Reshaping a minibinder against a ribosomal subunit interface protein

The starting design is a helical minibinder of 73 residues. Its first and third helices lie against the strands and nearby loops of the target, a ribosomal subunit interface protein from Chitinophagales.

Target sequence: MDIIIQSLGFKASDHLEGYIREKLGKLNPSEHVIRANVMLFQGPNRSTPNDYCEIRLEVPGNDHFVKEQSTQFEQSVDSAVNKLQQMLRKQKEKQVDHFQGRHN

Starting binder: SEEETDRQLEAIWDEFMAAADRGDLAAMRRVHDRLSRMLREGEYSDDDAEQMRKNLKIFREMIARVEYRQARQ

A model of the two together, with the target as the first chain:
């Protein structure tokens, strides 16, 4: 999996970039993830969660998008990766449901 | 005043993010263009102008990502 990290309007630390690569590296390898395009940016309001992480995950024949925000980038990354895992699981469940004819 | 400008920029940001969440490219482009006109036609502190330029870059990147996502559907 290729990981591309783009930070807009600030310079991401080596620690934050390493954290992102580690978390994305734990995505399920059976899904054949091609690339993760990570965009990091901050909103203007300091009194609310304003550290954004948007990830476009490229999987053969399909792309998944998540955008999360929190008070820290690491938390936004955690939330985004968790949602990507859920999206990958849901895609597998649709294949099983089609074969058995049940409805979700 | 700077307080009024901060509130305007927060409102514009929230409007843009809501449009992005629903995938409304036309609304996203209108908000981007409104902020661009404000920066071009108004008088702002160096700090506010820099924040406005940062916001416009973020808006352009998000527009491109929504365009990409919708083209693949």

From the first helix, binder W13 nestles against target F41, Y52 and the Q42 to P44 stretch, while binder D21 pairs with target K67. From the third, binder I58, E61 and M62 cover target L8, M39 and F41, and binder R65, Y68 and R72 make polar contacts farther along.

Every structure and outcome here comes from computation, and no affinity has been measured. Each candidate is compared with the baseline, the best design so far.

What happens with L9->R, E10->W and I58->P together? Binder L9 grazes target P44, binder E10 rests on target N45, and binder I58 covers target L8 and F41.

Result: The candidate ranks far worse, with no dependable placement on the target. Proline within a helix is a natural suspect because it interrupts backbone hydrogen bonding, but the three changes cannot be separated.

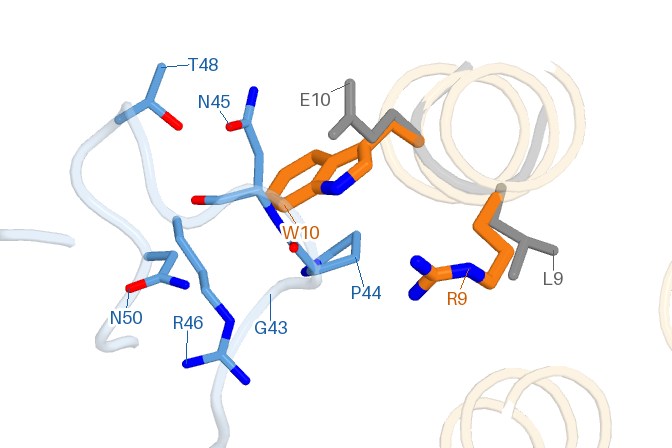
E10->W and L9->R, overlaid on the earlier pose near target P44, N45 and R46, with old side chains gray, new ones orange and target residues blue. Only one of the repeated predictions is pictured each time, with dashes for its possible hydrogen bonds; the description keeps to bonds found in a majority of the models.

What does V66->T do? Binder V66, in the third helix, has no lasting contact with the target.

Result: Computed binding is essentially unchanged. Threonine is similar in size and also stays clear of the target, which probably explains the indifference. A salt bridge appears elsewhere, between binder D6 and target R46, but the baseline stands.

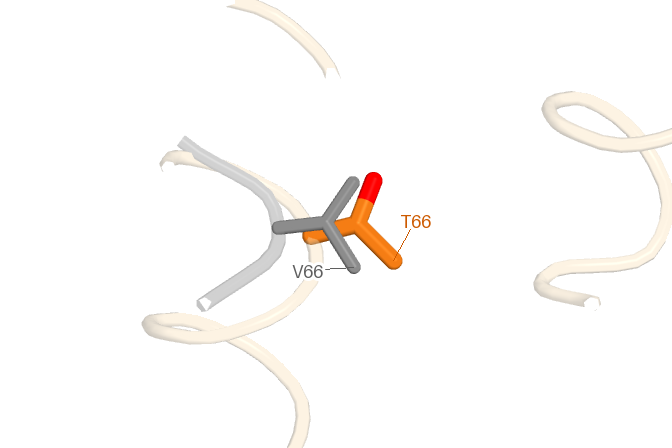
V66->T, with no target residue near enough to draw.

How do W13->F and R65->M fare as a pair? Binder W13 lies along target F41 to P44 and hydrogen bonds to Y52. Binder R65 touches target N37 and M39, bonds to the backbone of N37 and E54, and forms a salt bridge with E54.

Result: The pair is predicted to weaken binding sharply, and the model cannot place the binder with confidence. Removing hydrogen bonds from both helices at once may be too much for this baseline, though that says little about either change alone.

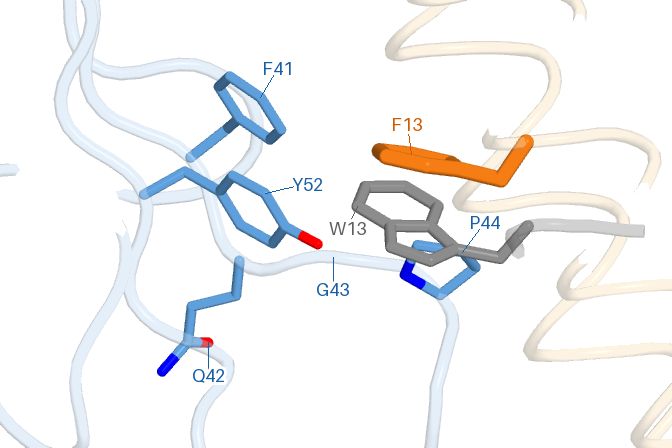
W13->F beside target F41, Q42, G43, P44 and Y52.

What about R69->L? Binder R69, late in the third helix, leans on target F65.

Result: Computed binding goes down. Leucine still reaches target F65, but binder Y68 loses that contact and its hydrogen bond to target R56, and binder R65 lets go of the target's E54 backbone. The cost seems to fall on the neighbors.

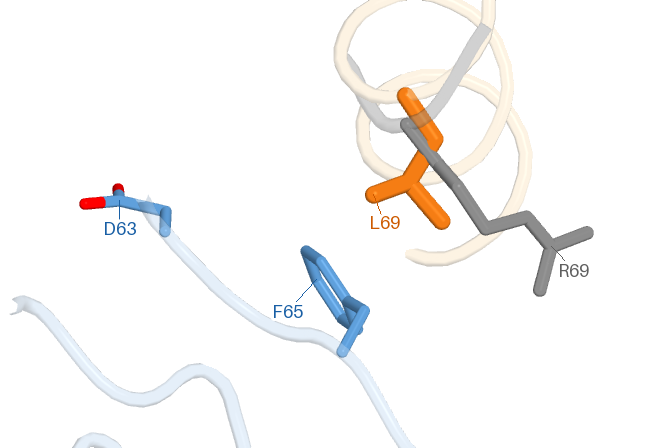
R69->L near target D63 and F65, with the old binder overlaid on the new pose.

What comes of L9->F? The binder's leucine only brushes P44 in a target loop.

Result: This ranks better and becomes the baseline. The ring lightly touches target P44 and N45, and the binder shifts. Binder D6 now meets target N45, and binder E10 rests on target P44 and hydrogen bonds to N45, while the third helix gives up some contact with target L8 and M39. The gain plausibly comes from reseating the first helix against the loop.

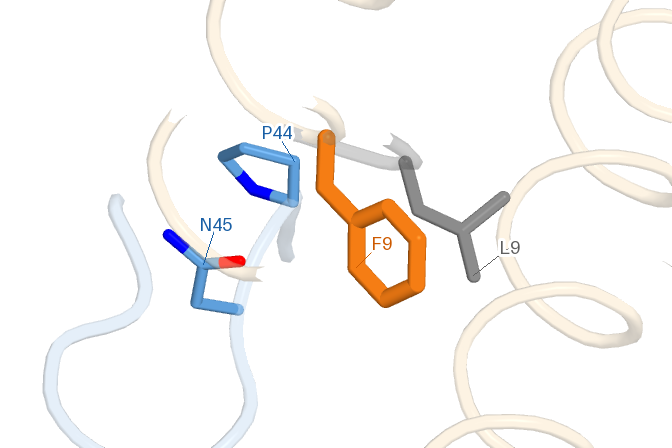
L9->F next to target P44 and N45.

How does the design respond to M62->L with Y68->K? In this pose, binder M62 sits on target F41, and binder Y68 has no regular partner.

Result: The ranking holds level, so neither change is kept. Leucine spans target M39 and F41, a reasonable hydrophobic match, while the lysine finds no partner. Binder R65 regains its salt bridge with target E54, to no net benefit.

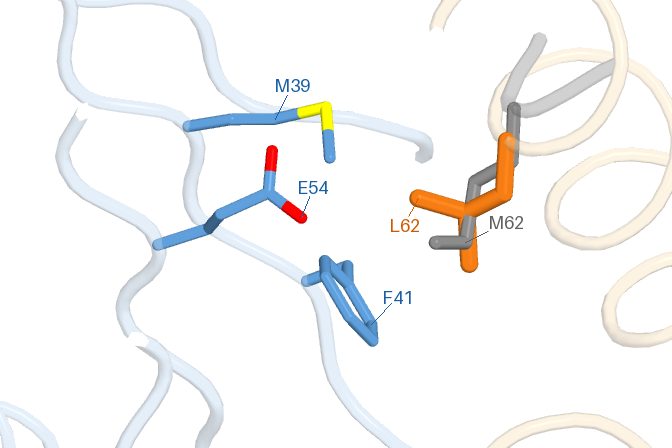
M62->L with target M39, F41 and E54.

And R69->F? Binder R69 now lies against target R56, putting two positive charges close together.

Result: Computed binding stays about where it was, and the baseline is retained. The ring contacts target N37, R56 and E58 without that repulsion. However, the binder shifts and its D6 and E10 lose contacts with the target's P44 and N45 loop, so gains and losses may cancel.

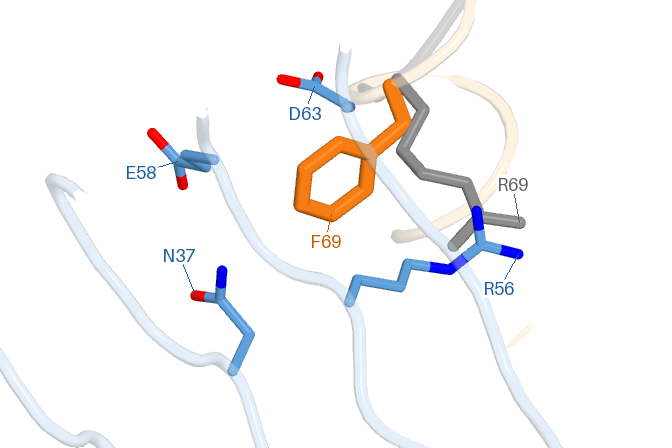
R69->F among target N37, R56, E58 and D63, with the old binder overlaid on the new pose.

What follows from A20->E? Binder A20, in the first helix, makes no consistent contact.

Result: The change is predicted to weaken binding. Glutamate forms a salt bridge with target K67 but also approaches the negative target E54. The pose moves, pulling binder M17 off target F41 and loosening contacts with the P44 and N45 loop. In this setting, those costs apparently outweigh the new pairing.

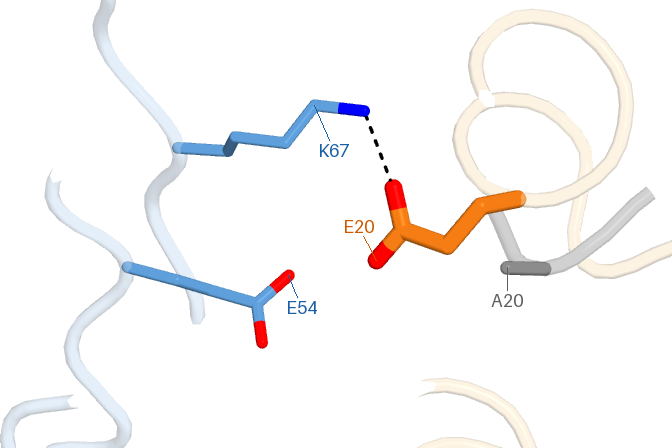
A20->E near target E54 and K67.

What if R7->A, A20->E and M62->L come together? Binder R7 and A20 do not engage the target, and binder M62 touches target F41.

Result: Computed binding goes up, and all three enter the baseline. Binder E20 again pairs with target K67 near E54, binder L62 covers target M39 and F41, and binder A7 touches nothing. In the shifted pose, binder I58 recovers target L8 and the backbone of binder M17 hydrogen bonds to target K67. Since A20->E ranked worse alone, its company evidently matters, but no single change can take the credit.

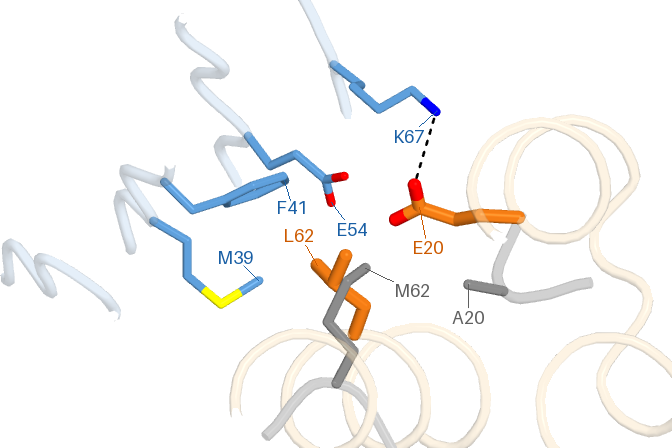
M62->L and A20->E with target M39, F41, E54 and K67.

What do two charge reversals, E20->R and E61->R, bring? Binder E20 sits by target K67 and E54, and binder E61 rests on target L8.

Result: The candidate ranks about even and is set aside. Binder R20 forms a salt bridge with target E54 instead of K67, and binder R61 still lies on target L8 as the pose shifts. With both charges on offer near position 20, the reversal may simply exchange partners.

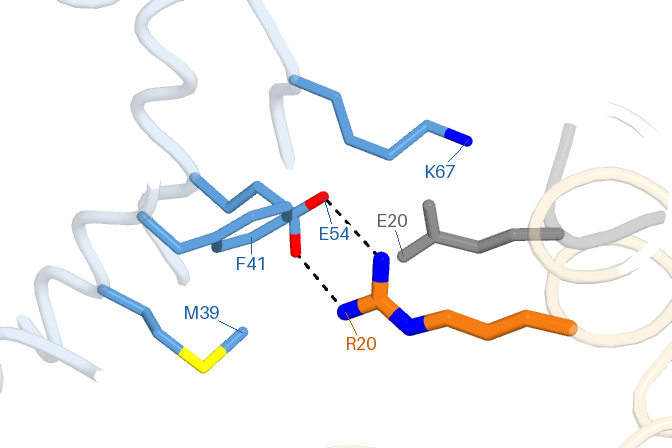
E20->R near target M39, F41, E54 and K67.

Where does M17->F lead? Binder M17 fits against target F41 and Y52, with its backbone bonded to target K67.

Result: Computed binding falls steeply. Phenylalanine touches all three residues, but the backbone hydrogen bond disappears and binder W13 loses target Q42. A rigid ring may crowd a space that flexible methionine can adapt to.

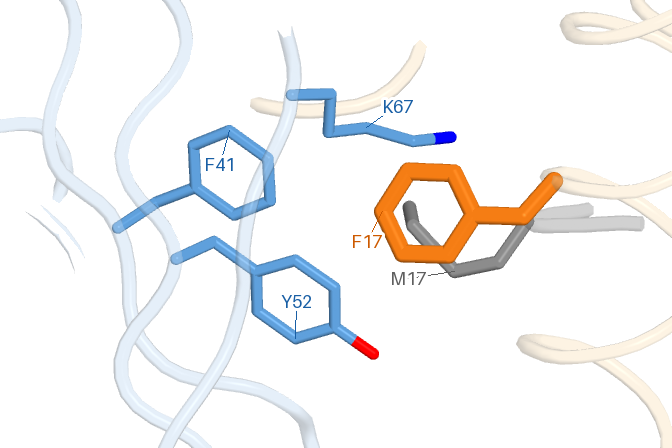
M17->F against target F41, Y52 and K67.

How does I58->M compare? Binder I58 sits on the hydrophobic pair of target L8 and F41.

Result: It ranks much worse. Methionine touches the same residues, so the contacts do not explain the drop. Isoleucine's compact, branched shape may matter here.

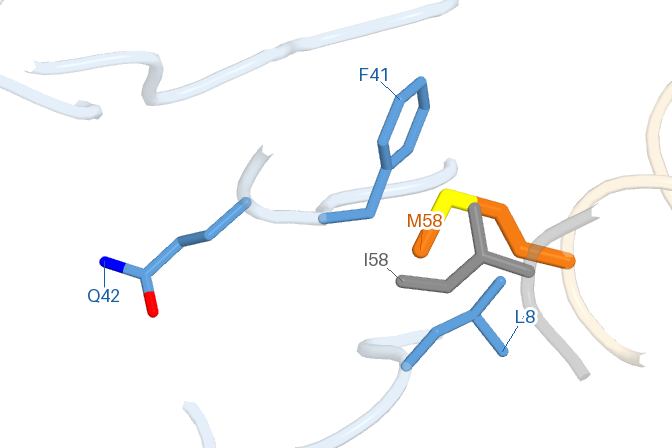
I58->M beside target L8, F41 and Q42.

What happens when W13->F joins R69->F? Binder W13 still lies along target F41 to P44 and bonds to Y52, while binder R69 is back on target F65.

Result: Together they are predicted to strengthen binding, and both are carried forward. Binder F13 keeps target F41, G43, P44 and Y52, giving up Q42 and the hydrogen bond. Binder F69 lies over target R56, E58 and D63, and binder F9 settles onto target P44. The tryptophan's hydrogen bond is evidently dispensable here, though neither change was tested alone on this baseline.

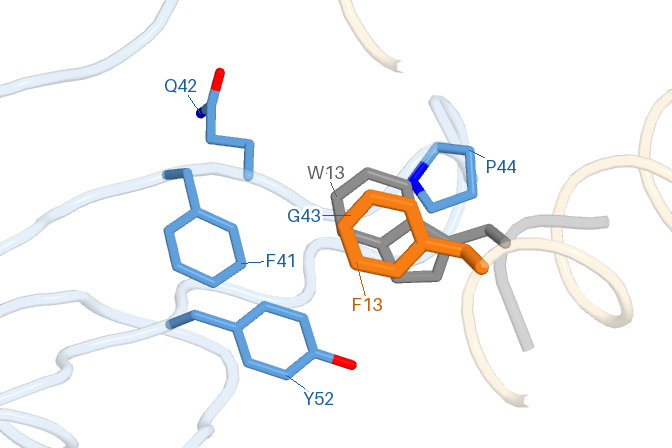
W13->F with target F41, Q42, G43, P44 and Y52.

What does R65->M do by itself? Binder R65 now hydrogen bonds to target Q6 and lies against M39 and R56, without its original salt bridge.

Result: The candidate ranks better and takes over as the baseline. Methionine contacts target N37, M39 and R56, binder L62 regains target M39, and binder E20 adds a salt bridge to target R56 and contact with F65. A neutral chain probably suits this spot beside a positive arginine. The design now includes both W13->F and R65->M, the pair that ranked far worse on the starting design, so background clearly matters to the prediction.

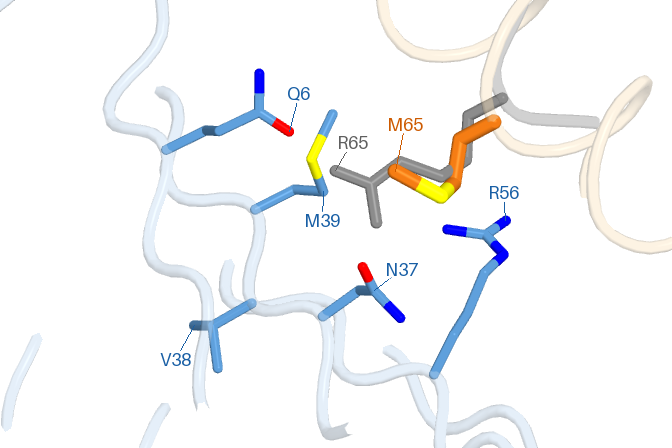
R65->M among target Q6, N37, V38, M39 and R56.

What difference does L62->I make? Binder L62 bridges target M39 and F41.

Result: Computed binding hardly moves, and leucine stays. Isoleucine covers the same pair, suggesting that either branching pattern fits.

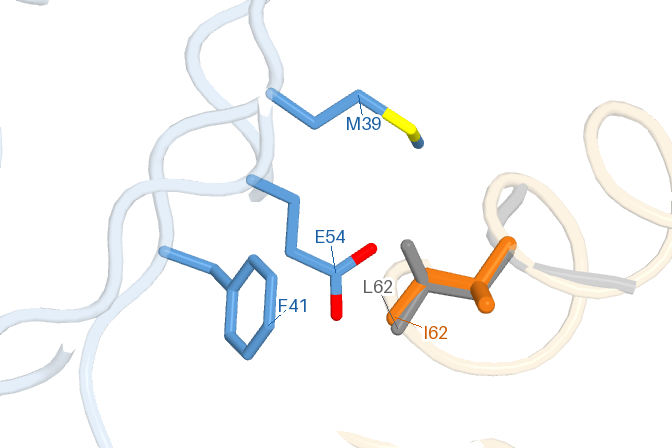
L62->I near target M39, F41 and E54.

What about D48->N, F59->Y and E61->G, all in the third helix? Binder D48 forms a salt bridge with target R46, binder F59 has no stable target contact, and binder E61 leans on target L8.

Result: The ranking is much the same, and the baseline remains. Binder N48 holds target R46 through a hydrogen bond, binder Y59 makes no contact, and binder G61 only skims target L8 and M39. These positions appear forgiving, although the effects could offset one another.

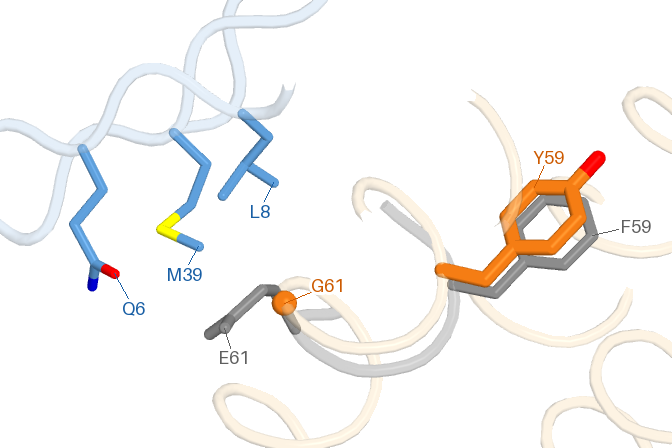
E61->G and F59->Y, with target Q6, L8 and M39.

How do E10->F, D21->S and R72->M fare? Binder E10 grazes target P44 and N45. Binder D21 forms a salt bridge with target K67, and binder R72 does so with target E58 and D63.

Result: Computed binding goes down. Binder F10 reaches target R46 and binder S21 hydrogen bonds to target K67, but binder M72 hardly meets target E58. Binder Y68 also loses target E58, and binder E20 its bridge to target R56. The lost charge pairs are a likely cause, though no one change can be blamed.

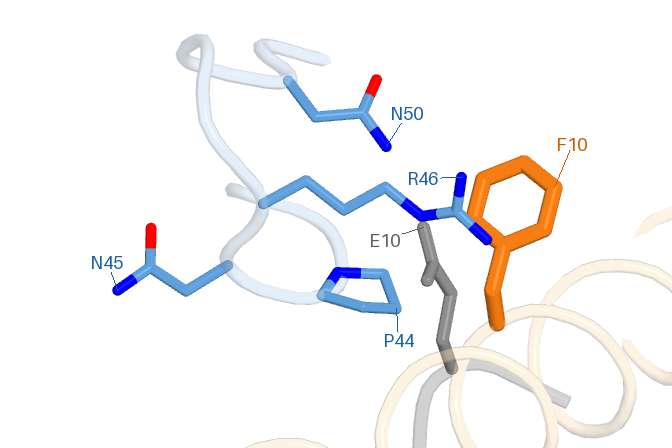
E10->F near target P44, N45, R46 and N50.

The best design overall carries R7->A, L9->F, W13->F, A20->E, M62->L, R65->M and R69->F. It ranks far better than the start, and its interface is predicted with confidence.

Final binder: SEEETDAQFEAIFDEFMAAEDRGDLAAMRRVHDRLSRMLREGEYSDDDAEQMRKNLKIFRELIAMVEYFQARQ

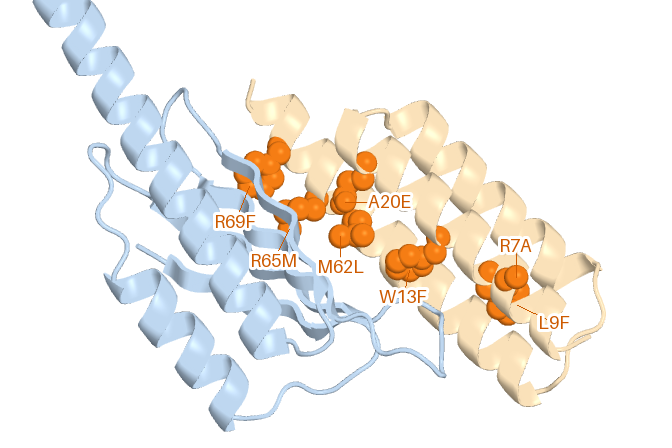
The final complex, with the target pale blue, the binder pale orange and side chains that differ from the start as orange spheres.

The predictions favor a closely fitted hydrophobic center over target L8, M39, F41 and Y52. On the binder, that means phenylalanine at 13, flexible methionine at 17, isoleucine at 58, and leucine or isoleucine at 62. Once the surrounding changes are in place, methionine at 65 and phenylalanine at 69 extend the cover across target N37 and R56. Phenylalanine at 9 helps, apparently by adjusting how the binder meets the P44 loop.

Around that center, the favored design pairs charges: binder D6 and D48 with target R46, binder E20 with target R56 and K67, binder D21 with target K67, and binder R72 with target E58 and D63. Binder positions 48, 59, 61 and 66 look more tolerant. The predictions argue against a ring at 17, methionine at 58 and, less conclusively, proline in the third helix or removing several salt bridges at once. Changes at 13, 20, 65 and 69 are best judged in combination, since each fares differently depending on the rest of the binder.